Student: The target is a C-type lectin domain-containing protein from Flavobacteriaceae: MRQQLLLIVLLISSLTFSQNFKLTQPNILKLKKQNSTEVESEIIYHYLTNNYKTTSKKYDIKYYEWDKSKICAYSQKFKNGIQYAVSKCKESGGIMINLEIPKIKRVELMKWIENIYEVDKAEEEQYIWKENNSKFEPKEQIPGCYYKIIEKEKKTQIELYCGC

The starting minibinder is: MSEEERRRVAREAFEKLREFKKRYDGKSEESKREAREFFREFREDVELFMGDPEAREKILKHIDFLIKNPTKRHVKDFFPVMFNMKDRYTKR

Folding the sequences together gives this model.
Amino acid sequence: MRQQLLLIVLLISSLTFSQNFKLTQPNILKLKKQNSTEVESEIIYHYLTNNYKTTSKKYDIKYYEWDKSKICAYSQKFKNGIQYAVSKCKESGGIMINLEIPKIKRVELMKWIENIYEVDKAEEEQYIWKENNSKFEPKEQIPGCYYKIIEKEKKTQIELYCGC
Amino acid sequence: MSEEERRRVAREAFEKLREFKKRYDGKSEESKREAREFFREFREDVELFMGDPEAREKILKHIDFLIKNPTKRHVKDFFPVMFNMKDRYTKR
């Protein structure tokens, strides 16, 4: 009886000890619908608001050079230590996103990136993993969206650049 | 061309781009032909309303790429590039 209780406690402890932050997989159909109707938002922000509560307001980072009353870059925090930052400040357009999350296994993050990519995937499109699975990019260097993984000691950062 | 005329060209071009985004599906050869025709016309509008030569050249090169390669993904990747600039060219 005491050995059975000890075994149960060890099993429970093993389960709880192995629990790590897990990045919820995107609901691709929902994101497709949101992306088709909301011209000025982007897929990662929709994903975050669908799956995580905000824990801060939007914090202004930069204003447009041509209109200093208008914000072109901001950041916002979400539950579970997630931090989102976006910049639309370039004169030639485009968007840069930095998503910082707690550290997760590279393989899980790669799957998440591929699922985010699937929201807008075209049938003839080919993206591949490059540079030791740190970049997810079009096979050929073309205008479009480019994903980069940056792993830090305790956090992981995803950079997304879409533009020329 | 006056600043006011340039803003009018830009507003009309962005409205056409927004309507094109709503109807474009990228699934058929007809849809791709329509995208090429749209971007040829949109290219002319960009030449008129974008005053900054460096930014204009980057956008025109991107449009030229789309005309040659009008896949669903390539076309959809262009929308945020342009719409992030909308207020710069359409408002005072």

Where do they meet?

Tutor: Mostly along the binder's fourth helix, which lies over target Gly93, Gly144 and Gly163, between charged patches around Glu91 and Asp120. The structures and binding effects we discuss may be plausible, but all are computed rather than measured.

Student: What does Pro80Glu do to the binder?

Tutor: It scores far above the start and becomes the parent sequence. Pro80, in helix 4, has no steady target contact. Glutamate hydrogen-bonds to the backbone of target Glu40 and Ser41 and to the Ser41 side chain, and rests against Val39, Cys145 and Cys162. The binder shifts position. This new anchor probably explains the gain, though removing a proline may also steady the helix.

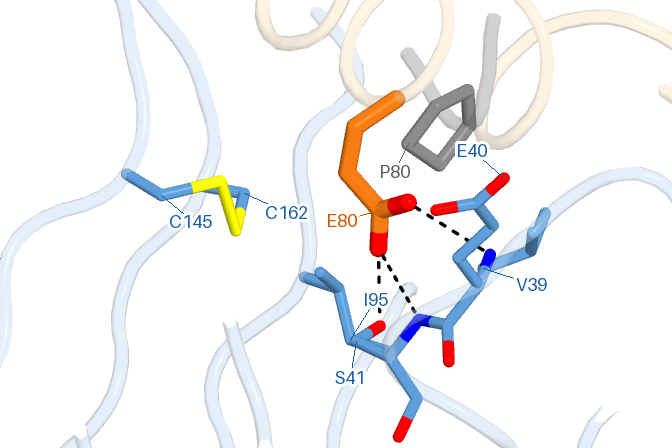
Pro80Glu, with the old side chain gray, the new one orange and target residues, including Val39, Glu40 and Ser41, blue. The close-ups each come from a single predicted structure, whose polar contacts are dashed; the text goes by what most predictions agree on, which may be fewer bonds.

Student: And Lys21Arg, Arg88Glu and Tyr89Ala?

Tutor: They are predicted to be helpful, and all are kept. In helix 1, Arg21 preserves the salt bridge to target Glu40. In helix 4, Glu88 gives up a salt bridge to target Glu91, now a like charge, but hydrogen-bonds to Trp66. Binder Ala89 loses only a glancing contact. No single mutation can take the credit.

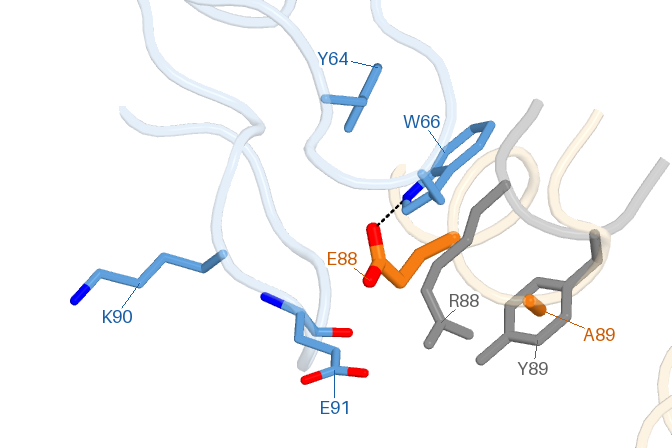
Arg88Glu and Tyr89Ala near target Trp66 and Glu91.

Student: How about Ile59Lys, Val81Thr and Lys91Asn?

Tutor: That mutant scores far below the parent sequence. Position 59, in helix 3, loses target Cys164, and position 91 loses target Trp66. Val81 covers target Pro143, Gly144 and Gly163, whereas threonine meets Gly93 as the binder shifts. Lost nonpolar packing is a likely cause.

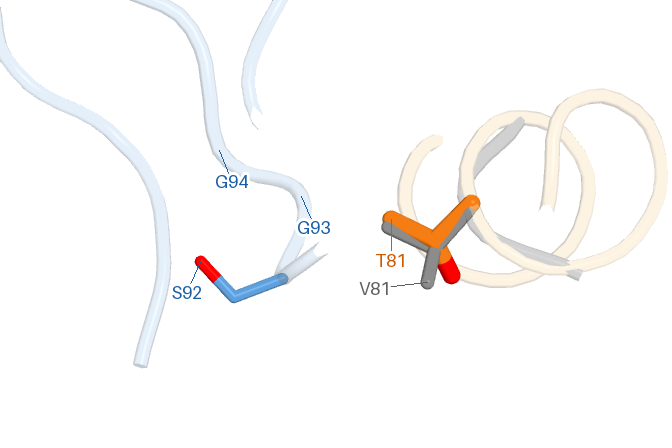
Val81Thr near target Ser92, Gly93 and Gly94, with the old binder laid onto the new pose.

Student: Glu80Asp with Asp87Ala?

Tutor: The pair is predicted to be very harmful. Asp80 keeps the backbone hydrogen bonds but loses the target's Ser41 side chain and Cys162, and sits near the like charge of Glu40. Ala87 touches target Tyr64 instead of Trp66. Aspartate may be too short for the anchor, though its effect isn't isolated.

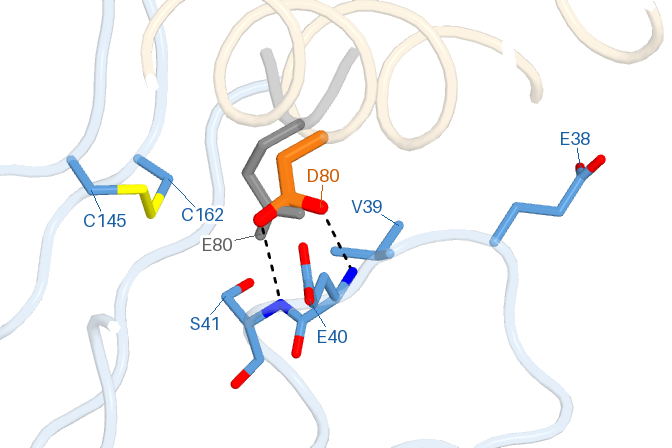
Glu80Asp beside target Glu40, Ser41 and Cys162.

Student: What about His62Trp, Val81Glu and Lys91Val?

Tutor: They score below the parent sequence. Trp62, in helix 3, keeps target Pro143 and adds Cys164, while Val91 loses target Trp66. Glu81 gains a hydrogen bond to the backbone of target Gly94 but leaves Pro143 and Gly144. That patch probably suits a nonpolar side chain better than a charge.

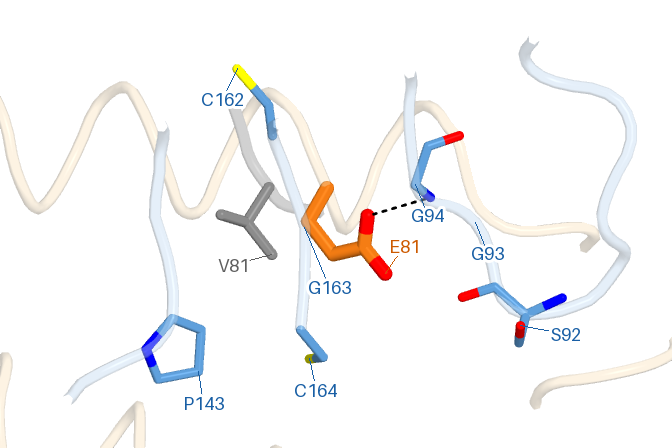
Val81Glu with target Gly93, Gly94, Pro143 and Gly163.

Student: And Asn84His with Glu88Ile?

Tutor: They are predicted to be harmless but no better, so the parent sequence stays. Like asparagine, His84 touches target Val39, Gly94 and Ile95, and it adds a hydrogen bond to Ser41. Ile88 removes the like charge beside target Glu91 but forfeits the hydrogen bond to Trp66. Gains and losses may cancel.

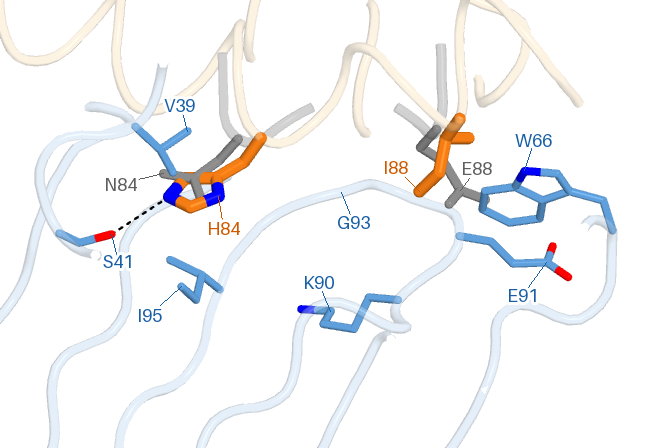
Asn84His and Glu88Ile with target Val39, Ser41, Trp66 and Glu91.

Student: What happens with Arg18Glu, Ala55Val and Arg92Phe?

Tutor: The mutant scores far below the parent sequence. Arg18, in helix 1, forms a salt bridge with target Glu38, which glutamate cannot replace. Position 55 only grazes the target either way, and the binder's last residue loses a backbone hydrogen bond to target Lys70. Reversing a charge beside an acidic loop is a plausible culprit.

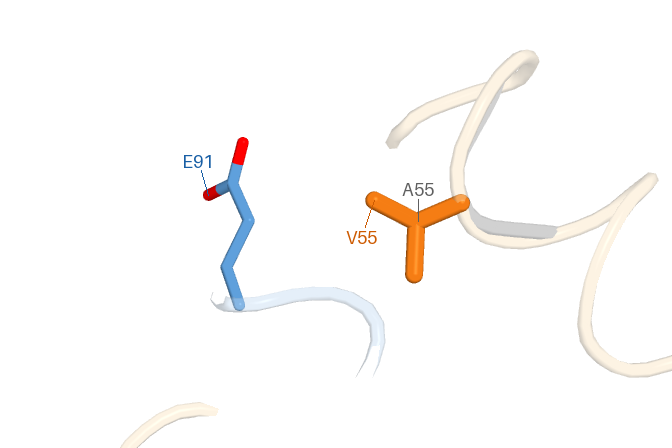
Ala55Val near target Glu91, with the old binder laid onto the new pose.

Student: Phe83Tyr, Asn84Phe and Glu88Lys?

Tutor: Together they are predicted to be very harmful. Position 83 moves from target Glu38 to Val39, and Phe84 trades target Gly94 for target Lys88. The binder's Lys88 forms a salt bridge with target Glu91, but helix 3 loses contacts with target Cys164. The added bulk may disturb how the binder sits.

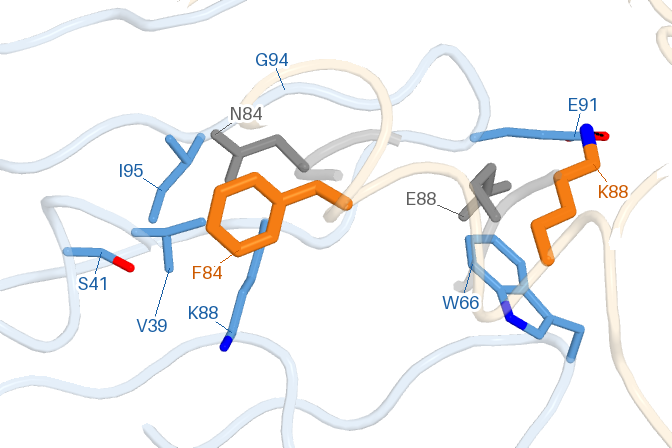
Asn84Phe and Glu88Lys with target Val39, Trp66, Lys88 and Glu91.

Student: How do His74Tyr and Asn84Thr fare?

Tutor: They score above the parent sequence and are carried forward. Early in helix 4, Tyr74 lacks histidine's hydrogen bond to target Gln126 but lies against both Gln126 and Ile142. Thr84 keeps asparagine's packing and adds a hydrogen bond to the backbone of target Gly94. Either the broader ring or the new bond could be responsible.

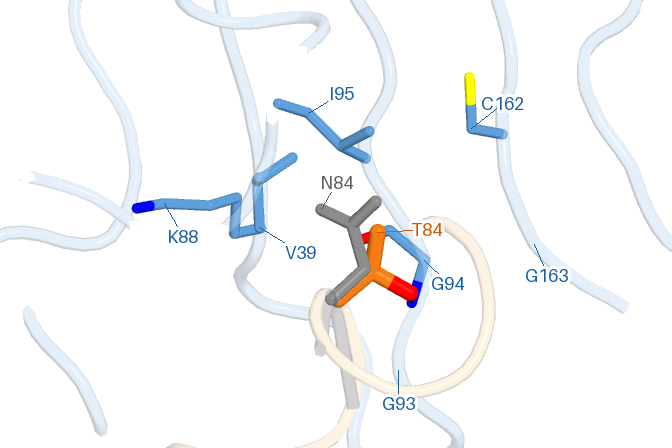
Asn84Thr beside target Val39, Gly94 and Ile95.

Student: And Lys58Tyr, Val81His and Phe83Tyr?

Tutor: This mutant scores far below the new parent sequence. Positions 58 and 83 keep their target partners, Cys164 and Glu38. His81, however, leaves target Pro143 and Gly144 for Cys164, and the binder shifts. A ring may be too large where valine fits against backbone.

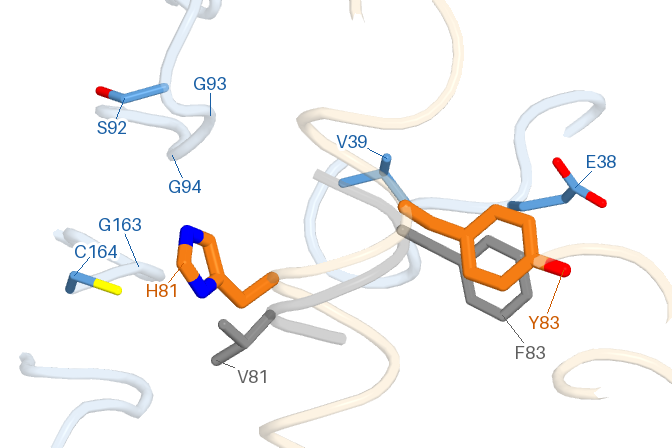
Val81His and Phe83Tyr with target Glu38, Gly163 and Cys164.

Student: What about Lys58Arg, Arg73Asp and Asp87Asn?

Tutor: They are predicted to be very harmful. The binder cannot be placed reliably, so its new contacts are unknown. In the parent sequence, Lys58 touches target Cys164, and Asp87 touches target Tyr64 and Trp66. Arg73 does more, hydrogen-bonding to target Tyr117 and the Glu118 backbone while lying along Glu123, Gln126 and Tyr127. A short acid probably cannot serve in those acidic surroundings.

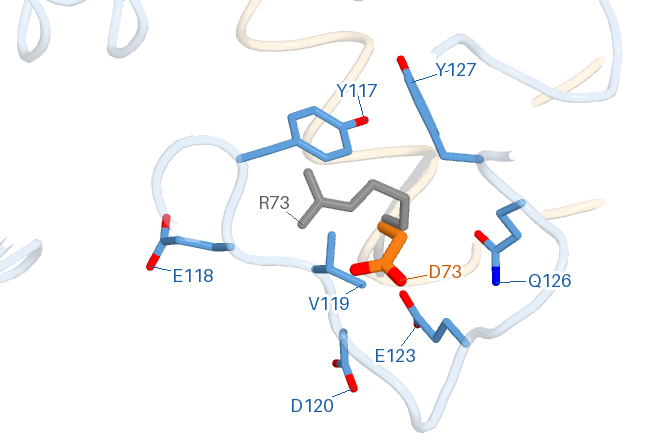
Arg73Asp near target Tyr117, Glu118 and Glu123, with the mutant laid onto the earlier pose.

Student: Ala55Lys with Lys76Tyr?

Tutor: That pair scores below the parent sequence. Lys55, in helix 3, stays against target Ser92 and adds a hydrogen bond to the Glu91 backbone. Tyr76 loses lysine's salt bridge to target Glu118 and finds no steady partner, which may outweigh the gain.

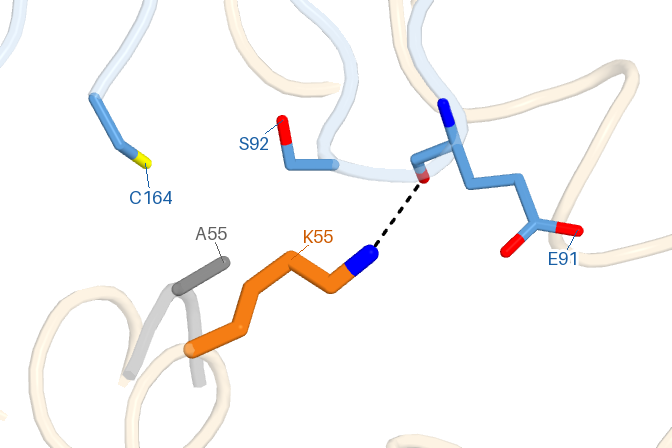
Ala55Lys beside target Glu91, Ser92 and Cys164.

Student: And Phe83His alone?

Tutor: It scores far below the parent sequence. The ring moves from target Glu38 to Val39, binder Glu80 nears the charge of target Glu40, and binder Arg73 loses contacts. The local change hardly explains so large a drop, but phenylalanine may help keep helix 4 seated.

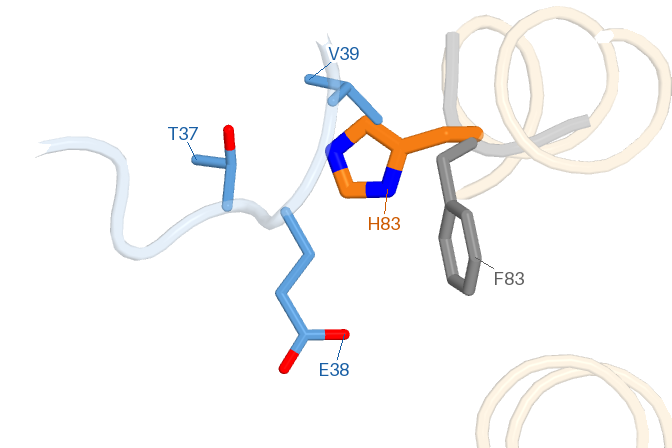
Phe83His near target Thr37, Glu38 and Val39.

Student: How about Ile59Tyr, Lys72His and Glu88Ile?

Tutor: They are predicted to be helpful and join the parent sequence. Tyr59 retains target Cys164 and hydrogen-bonds to the Ser92 backbone. His72 hydrogen-bonds to target Glu123, which lysine only brushes. Ile88 gives up target Trp66 but touches Glu91 without repulsion. Since Ile88 also appears in a neutral mutant, the new bonds may matter more.

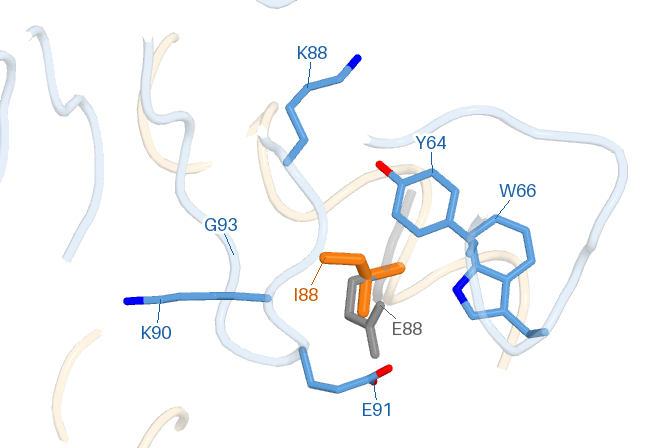
Glu88Ile near target Trp66 and Glu91.

Student: And Arg21Ile with Glu80His?

Tutor: The mutant scores far below the parent sequence. Ile21 loses the salt bridge to target Glu40 and a hydrogen bond to the Glu38 backbone. His80 replaces glutamate's network with a hydrogen bond to the backbone of target Val39. Both changes probably loosen the modelled hold on this stretch.

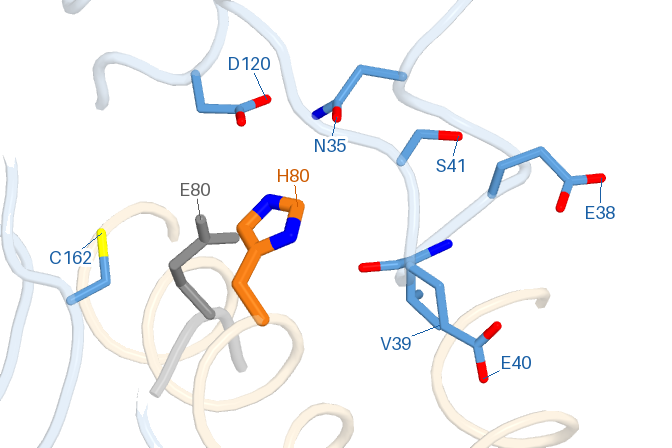
Glu80His with target Val39, Glu40 and Ser41.

Student: Which design is best overall?

Tutor: The parent sequence that gains Tyr59, His72 and Ile88. It scores far above the start, with a confidently predicted interface: MSEEERRRVAREAFEKLREFRKRYDGKSEESKREAREFFREFREDVELFMGDPEAREKYLKHIDFLIKNPTHRYVKDFFEVMFTMKDIATKR

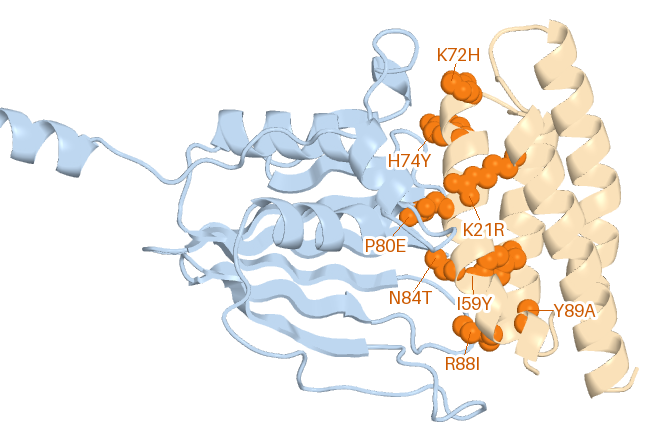
The final complex, with the target pale blue, the binder pale orange and side chains that differ from the start as orange spheres.

Student: So what does this target want from a binder?

Tutor: The predictions favor a helix anchored by Glu80, reaching target Glu40 and Ser41, with phenylalanine at 83. Only those choices are tested singly. The combined mutants suggest a compact nonpolar Val81 over the target's glycines, a small hydrogen-bonding Thr84, and a long, positive Arg73 by target Tyr117. Around that core, they favor positive binder residues at 18, 21 and 76 facing target acids, and hydrogen-bonding rings at 59, 72 and 74. They argue against aspartate or histidine at 80, polar or bulky residues at 81, histidine at 83, and acids at 18 or 73.